A Two-Helix Minibinder on a PemK/MazF Family Toxin from Brenneria

Our target was a type II toxin-antitoxin system toxin of the PemK/MazF family, from Brenneria; toxins of this family typically act by cutting RNA. The sequence used may be a single domain of the protein.

Target sequence: MLTGKHAPLPALGDILWCHFPESERLGIPGPKPRPVLVVGRHAESYSVLIVYGTSQKTQNVYPTEFVVLADDEVTGLFYDTKFDMARRILVPFTQQWFSRAPVHPPLRPVPKMGVLPARYYQAMQDAYLRSKRQ

The binder was a minibinder of 70 residues, and it began as follows.

Starting design: QRRREDEDDRAMARFAANFLRRLRELLRQAVNSPNPEEVAEEIIEFISLFFSLFPRFRARRLARRARRRQ

Predicted complex (target, then binder):
Amino acid sequence: MLTGKHAPLPALGDILWCHFPESERLGIPGPKPRPVLVVGRHAESYSVLIVYGTSQKTQNVYPTEFVVLADDEVTGLFYDTKFDMARRILVPFTQQWFSRAPVHPPLRPVPKMGVLPARYYQAMQDAYLRSKRQ
Amino acid sequence: QRRREDEDDRAMARFAANFLRRLRELLRQAVNSPNPEEVAEEIIEFISLFFSLFPRFRARRLARRARRRQ
Repeated sequence: MLTGKHAPLPALGDILWCHFPESERLGIPGPKPRPVLVVGRHAESYSVLIVYGTSQKTQNVYPTEFVVLADDEVTGLFYDTKFDMARRILVPFTQQWFSRAPVHPPLRPVPKMGVLPARYYQAMQDAYLRSKRQ
Repeated sequence: QRRREDEDDRAMARFAANFLRRLRELLRQAVNSPNPEEVAEEIIEFISLFFSLFPRFRARRLARRARRRQ
């Protein structure tokens, strides 16, 4: 029984503000939120498949990663952010896992920051395919 | 803003053109693989990704065209 559900369930390509778990404790929301990219959804469990995002070391890009520049308001990103397609997890779309994105006012507790622009689709797909070959 | 929209249109055109080429590469990989069931799962995911993204792009493109007519 899920409580505190956000609505509606996000779509592939959405960028969310997520308490991505530490690798040692994948079942527990992480201590601080970060950008994540939606790469799938599972309606039966009211969950989204997300990948890890970070603004750190965006000059050092591994084959399973790609960079989204913070020069487009449609993304909602404040900093250049790399997403690691090899760090995929399925999490419930609830208030425990997702916080209001910083682009929204406090009275709108929407975790969606924005969407991935089409110019990044090829880079995302390439990184995903490389992640499957690890 | 408009420059970025033009970039997205061109990028989507390249993405769509590359879709068939990469699909062919994955199918060739499946034929040669000792584990074809695993490669088949990758192909299904690859197709699903494309068909999840394309309608979102088309919807945004249609919205842009409606604005330009105003």

Nothing here was tested at the bench: the structures, and every judgement about binding, are computed predictions.

In the starting model, two binder helices lay across the target, mostly over the helical stretch from Ala118 to Lys132. On binder helix 1, Arg4 paired with target Asp71, and Asp8 formed a salt bridge with target Arg119. Further along, Met12 and Phe15 rested on target Tyr121, Asn18 hydrogen-bonded to target Gln122, and Arg22 paired with target Asp126. On binder helix 2, Glu45 met target Tyr128 and Lys132, Phe46 and Leu49 lay near target Gln125, and Leu53 sat among target Leu12, Tyr121 and Met124. Arg56 formed a salt bridge with target Asp14, and Phe57 covered target Ala118. Each round below made one swap in the working design, meaning the best version so far.

The first round took binder helix 2 and made the swap Glu45→Gln. Relative to the working design, the predicted affinity for the target was lowered, so Glu45 stayed. Glu45 had hydrogen-bonded to target Tyr128, rested against it, and formed a salt bridge with target Lys132. Gln45 kept both contacts with Tyr128 but lost the salt bridge. The likely reason is charge: glutamine is neutral and cannot pair with a lysine as glutamate does.

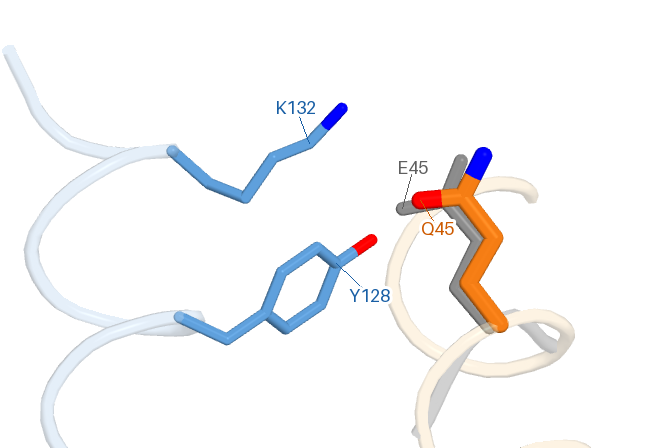
Close-up of Glu45→Gln, with the old side chain in gray, the new one in orange, and target residues Tyr128 and Lys132 in blue. Only one of the repeated predictions is pictured each time, with dashes for its possible hydrogen bonds; the text counts only contacts that most of the models share.

Next came Arg22→Ser, on helix 1. In this variant, the interaction with the target was predicted to be weakened, and the working design was unchanged. Arg22 had formed a salt bridge with target Asp126. The variant's placement was too uncertain for its contacts to be read, but serine is short and uncharged, so loss of that ion pair is a reasonable inference.

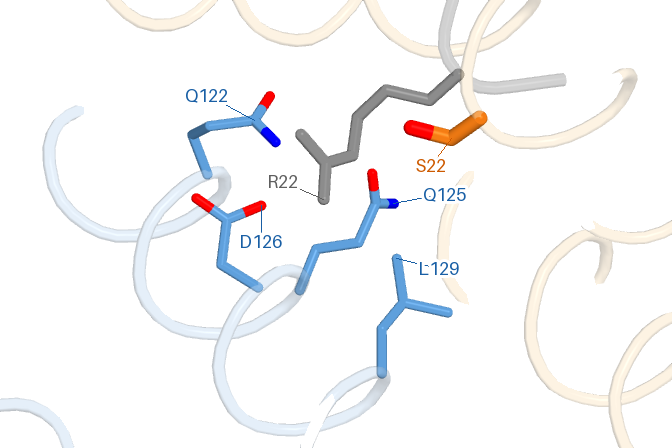
Close-up of Arg22→Ser, with target residues Gln122, Gln125, Asp126 and Leu129.

The following round tried Phe57→Leu, toward the end of the helix 2 contact surface. Judged against the working design, the swap was predicted to confer greatly diminished binding, and it was dropped. Phe57 had lain on target Ala118. No reliable placement emerged for the leucine version, so its new contacts are unknown; losing the flat aromatic ring may be what hurt.

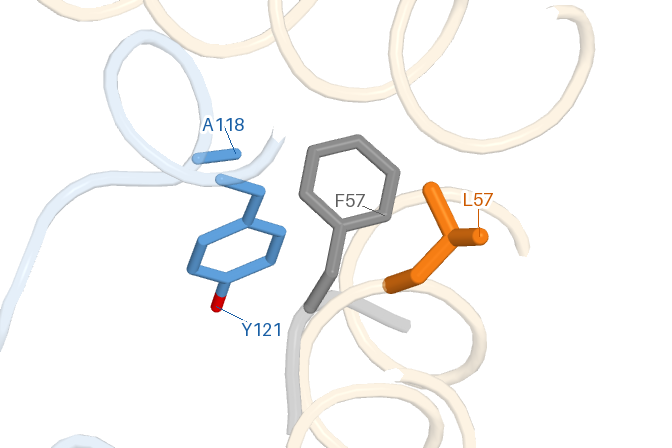
Close-up of Phe57→Leu, laid onto the earlier design's pose, with target residues Ala118 and Tyr121.

Back on helix 1, the swap was Phe15→His. Relative to the working design, predicted binding deteriorated sharply, and Phe15 was retained. It had been resting on target Tyr121, Gln122 and Gln125. The model did not settle on a pose for the variant. Histidine keeps a ring, but a smaller and more polar one, which probably suits this largely nonpolar role poorly.

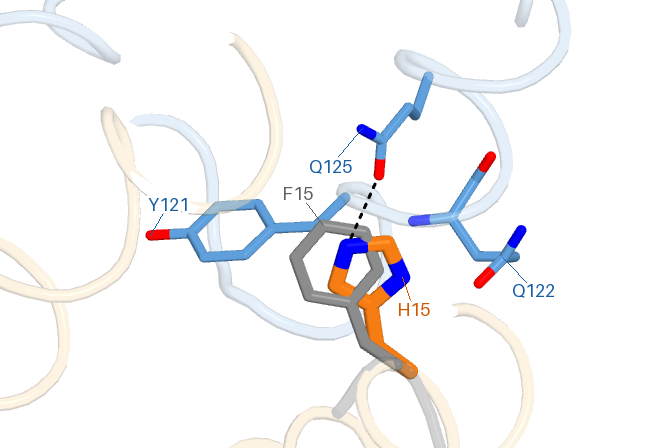
Close-up of Phe15→His, with target residues Tyr121, Gln122 and Gln125.

Position 45 returned with Glu45→Tyr. Relative to the working design, the predicted affinity was neither raised nor lowered to any clear degree, and the swap was not carried forward. Tyr45 still lay against target Tyr128, but the hydrogen bond to that residue and the salt bridge with target Lys132 were gone. Elsewhere, binder Asp8 gained packing against target Arg119, while binder Leu53 lost its contact with target Met124. Perhaps the larger aromatic surface against Tyr128 made up for the lost charge, something the neutral glutamine could not offer.

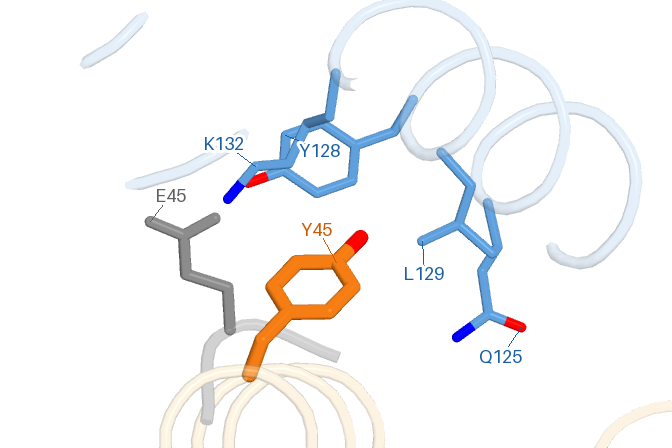
Close-up of Glu45→Tyr, with target residues Gln125, Tyr128, Leu129 and Lys132.

Then came Leu53→Met, on helix 2. In this variant, the interaction with the target was predicted to be strongly weakened, so Leu53 remained. Leu53 had nestled against target Leu12, Tyr121 and Met124. Methionine is also nonpolar, so loss of greasy character cannot be the explanation; its longer, more flexible chain may fit less well. The variant's pose was too unsure to check this.

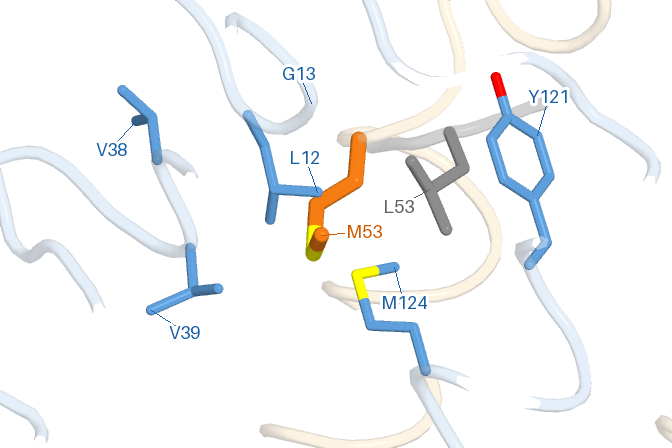
Close-up of Leu53→Met, laid onto the earlier design's pose, with target residues Leu12, Gly13, Val38, Val39, Tyr121 and Met124.

Phe15→Leu brought the work back to helix 1. Judged against the working design, it was predicted to confer far poorer binding, and it was set aside. Phe15's contacts with target Tyr121, Gln122 and Gln125 had no dependable counterpart in the variant's model. Leucine is nonpolar but has no ring, so, taken with the histidine result, the position seems to want a side chain both aromatic and nonpolar.

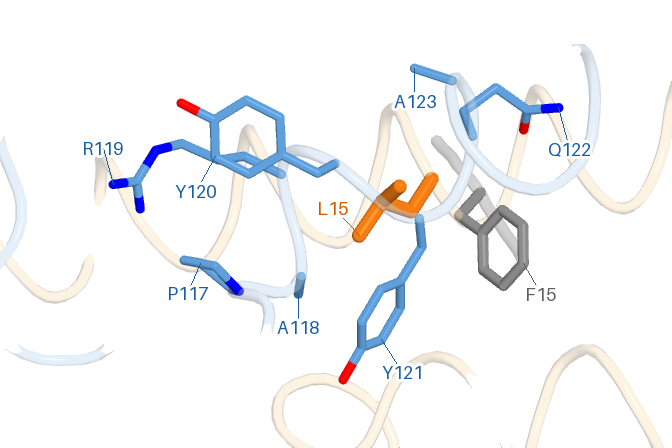
Close-up of Phe15→Leu, laid onto the earlier design's pose, with target residues from Pro117 to Ala123.

On helix 2, the next swap was Leu49→Phe. Relative to the working design, predicted binding improved, and Phe49 was carried forward. The old leucine had touched target Gln125; the new phenylalanine lay against target Met124 instead. A plausible reason is that the larger aromatic side chain offers more nonpolar surface to a nonpolar neighbor.

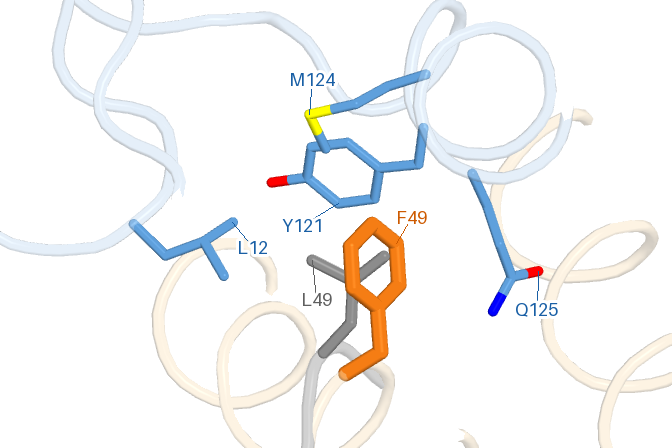
Close-up of Leu49→Phe, with target residues Leu12, Tyr121, Met124 and Gln125.

With Phe49 in place, Glu45→Ser was tried. Relative to this new working design, the predicted affinity was greatly lowered, and Glu45 stayed. The hydrogen bond and packing to target Tyr128 and the salt bridge with target Lys132 gave way to only slight contact with those two residues. Serine is probably too small to replace either the charge of glutamate or the bulk of tyrosine.

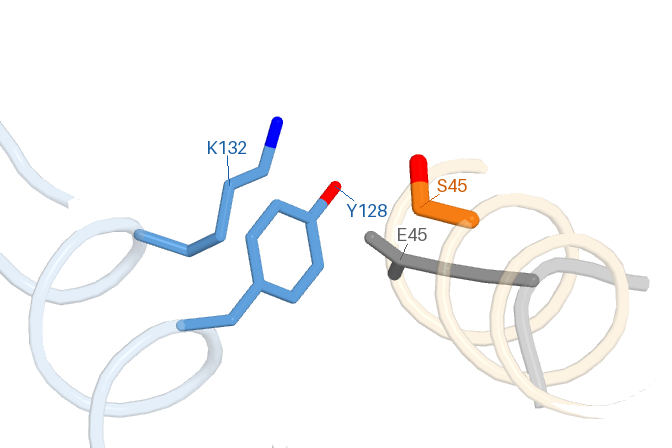
Close-up of Glu45→Ser, with target residues Tyr128 and Lys132.

Phe57→Leu was then repeated, now alongside Phe49. In this variant, the interaction with the target was again predicted to be much weakened, and Phe57 was kept. Its contact with target Ala118 was the one at stake, and the leucine version once more had no trustworthy placement. The same result in two backgrounds strengthens the inference that leucine is a poor substitute for the ring here.

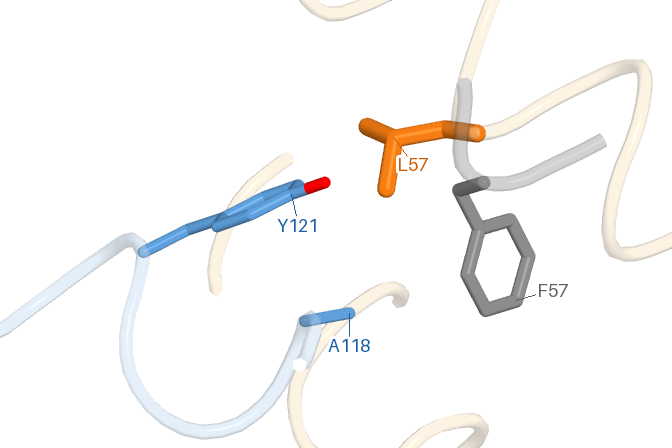
Close-up of Phe57→Leu, with target residues Ala118 and Tyr121.

The same position then received Phe57→Tyr. Judged against the working design, this swap was predicted to confer improved binding, and Tyr57 joined Phe49. Tyr57 lay on target Ala118, just as Phe57 had. Away from the swap, binder Arg4 gained packing against target Asp71 and a hydrogen bond to its backbone, while binder Phe46 lost contact with target Leu129. Tyrosine keeps the aromatic ring, which fits the failure of leucine, but the contacts do not show clearly why it should surpass phenylalanine.

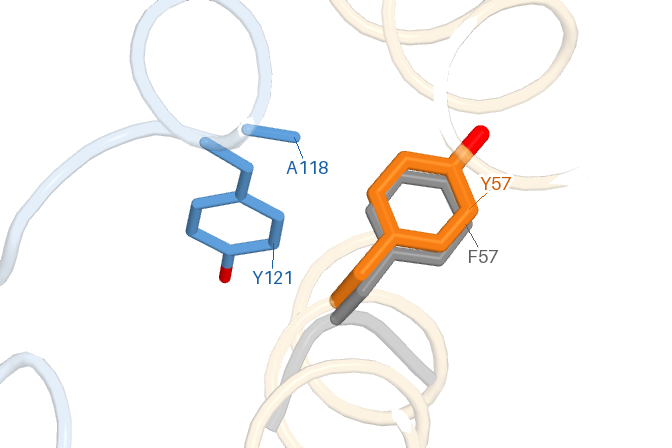
Close-up of Phe57→Tyr, with target residues Ala118 and Tyr121.

Phe15→Leu was also revisited, with Phe49 and Tyr57 present. Relative to the working design, predicted binding again deteriorated severely, and Phe15 stayed. It had still been covering target Tyr121, Gln122 and Gln125, and the variant again gave no pose worth interpreting. The changes on helix 2 had evidently not made leucine acceptable here, which is consistent with a need for an aromatic ring.

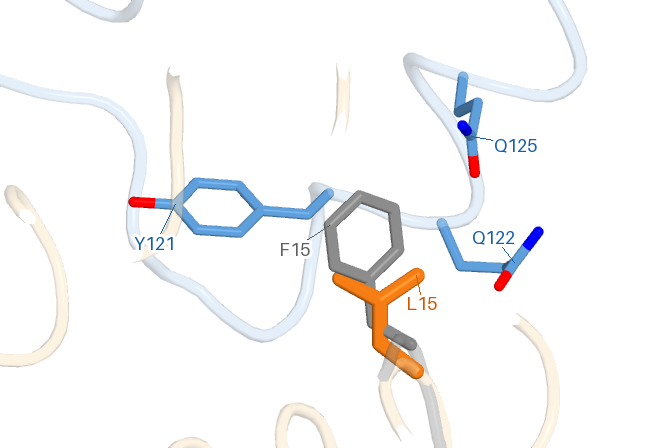
Close-up of Phe15→Leu, with target residues Tyr121, Gln122 and Gln125.

A different nonpolar side chain followed at the same place: Phe15→Met. Relative to the working design, the predicted affinity was lowered by a large margin, and the swap was rejected. The contacts at risk were the same three, and the variant's own contacts could not be read. Methionine is long and nonpolar but has no ring, so its failure probably shares a cause with leucine's.

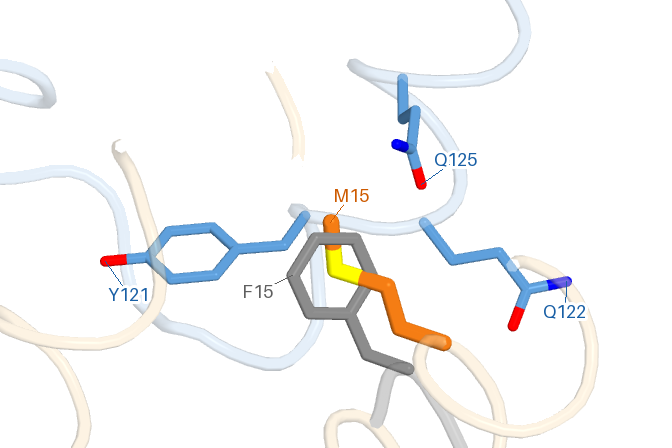
Close-up of Phe15→Met, with target residues Tyr121, Gln122 and Gln125.

One turn earlier on helix 1, the swap was Met12→Val. In this variant, the interaction with the target was predicted to be greatly weakened, and Met12 was retained. Met12 had rested on target Ala118 and Tyr121; Val12 made only faint contact with Ala118. Binder Phe46 gained contact with target Leu129 and Phe49 with target Tyr128, and binder Asp8 no longer sat near the like-charged target Asp72, yet none of this rescued the prediction. Valine is shorter, which probably explains the lost contact with Tyr121.

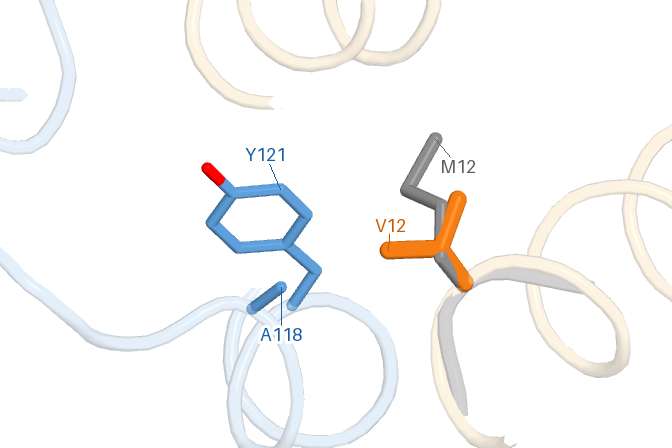
Close-up of Met12→Val, with target residues Ala118 and Tyr121.

On helix 2, Ser52→Gly came next. Judged against the working design, it was predicted to confer improved binding, and Gly52 was carried forward with Phe49 and Tyr57. Locally, contact with target Leu12 shrank to almost nothing. Elsewhere, binder Arg22 reached target Leu129, Glu45 formed a salt bridge with target Arg88, and Phe46 met target Tyr128. Asp8 moved away from target Asp72, while Phe15 lost target Gln122 and Phe49 lost target Met124. Since glycine has no side chain to add contacts, the gain presumably came from this wider resettling.

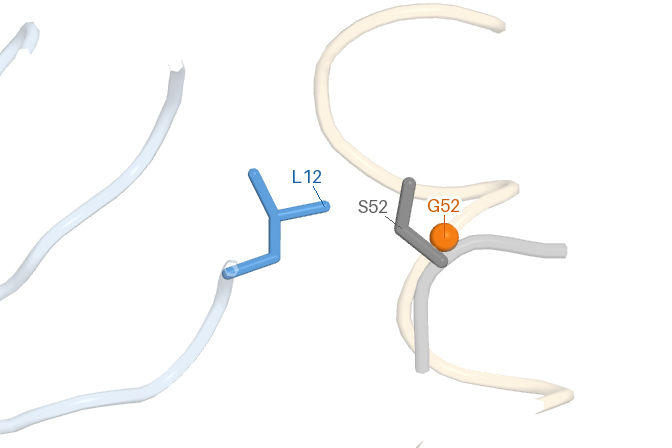
Close-up of Ser52→Gly, with target residue Leu12.

Asn18→Ser then tested helix 1 again. Relative to the working design, predicted binding deteriorated, and Asn18 stayed. Asn18 had both hydrogen-bonded to target Gln122 and rested against it; Ser18 kept only the hydrogen bond. Binder Phe15 regained target Gln122 and Phe49 gained target Gln125, but Arg22 lost target Leu129, Glu45 lost target Arg88, and Phe46 lost target Tyr128. Serine's smaller size probably accounts for the lost packing at position 18.

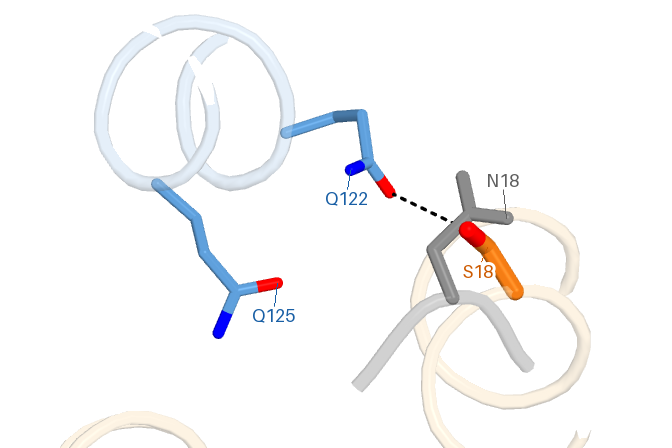
Close-up of Asn18→Ser, with target residues Gln122 and Gln125.

The next swap was Gln29→Glu, near the far end of helix 1. Relative to the working design, the predicted affinity was essentially unchanged, and the swap was not adopted. Neither side chain had a steady contact with the target, so adding a negative charge there probably had little to act on.

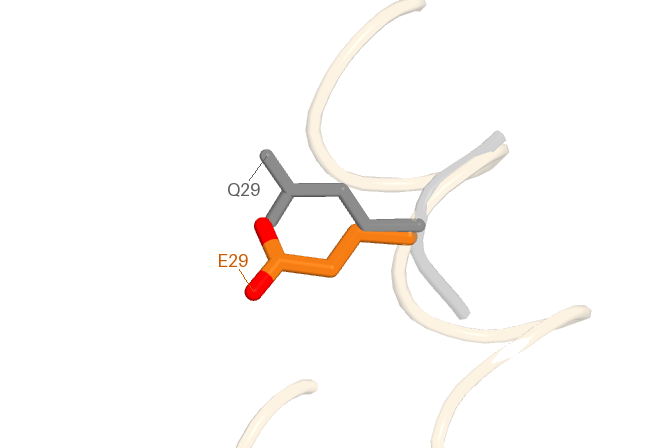
Close-up of Gln29→Glu, where no target residue is close enough to be drawn.

The best design overall was therefore the starting sequence with Leu49→Phe/Ser52→Gly/Phe57→Tyr, predicted to bind far better than the start.

Best design: QRRREDEDDRAMARFAANFLRRLRELLRQAVNSPNPEEVAEEIIEFISFFFGLFPRYRARRLARRARRRQ

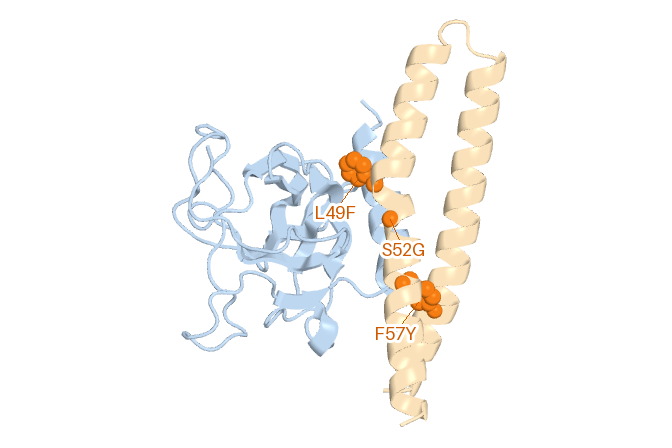
The whole complex of the best design, target in pale blue and binder in pale orange, with the side chains that differ from the start as orange spheres.

What, then, does this target want from a binder? The predictions favor a nonpolar strip across the two helices, facing the target's Ala118 to Leu129 stretch. Position 15 needs phenylalanine among the residues tried: histidine, leucine and methionine all failed badly. Position 12 favors methionine over the shorter valine, and position 53 favors leucine over methionine, so being nonpolar is not enough; shape seems to matter too. Position 57 favors an aromatic ring, with tyrosine ahead of phenylalanine and leucine far behind. At position 49, phenylalanine was preferred to leucine, and in the best model it lies among target Val39, Leu49, Met85, Arg88 and Tyr128.

Around this strip, the predictions favor charges matched to the target's. Glutamate at 45 pairs with target Lys132 and Arg88 in the best model; tyrosine came out about level when tried in the starting design, while glutamine was worse and serine much worse. Arg22 was preferred to serine, although its contact shifted from target Asp126 to Leu129 along the way. Asn18 suits target Gln122 better than serine does. Arg4, Asp8 and Arg56 keep salt bridges with target Asp71, Arg119 and Asp14, but no round tested them directly.

Glycine at 52 was favored over serine, though its benefit appears indirect and should not be read as a general rule for helices. What to avoid is clearer: trimming the large side chains at 12, 15 and 45, removing the ring at 57, or expecting much from position 29, where the one swap tried made no clear difference.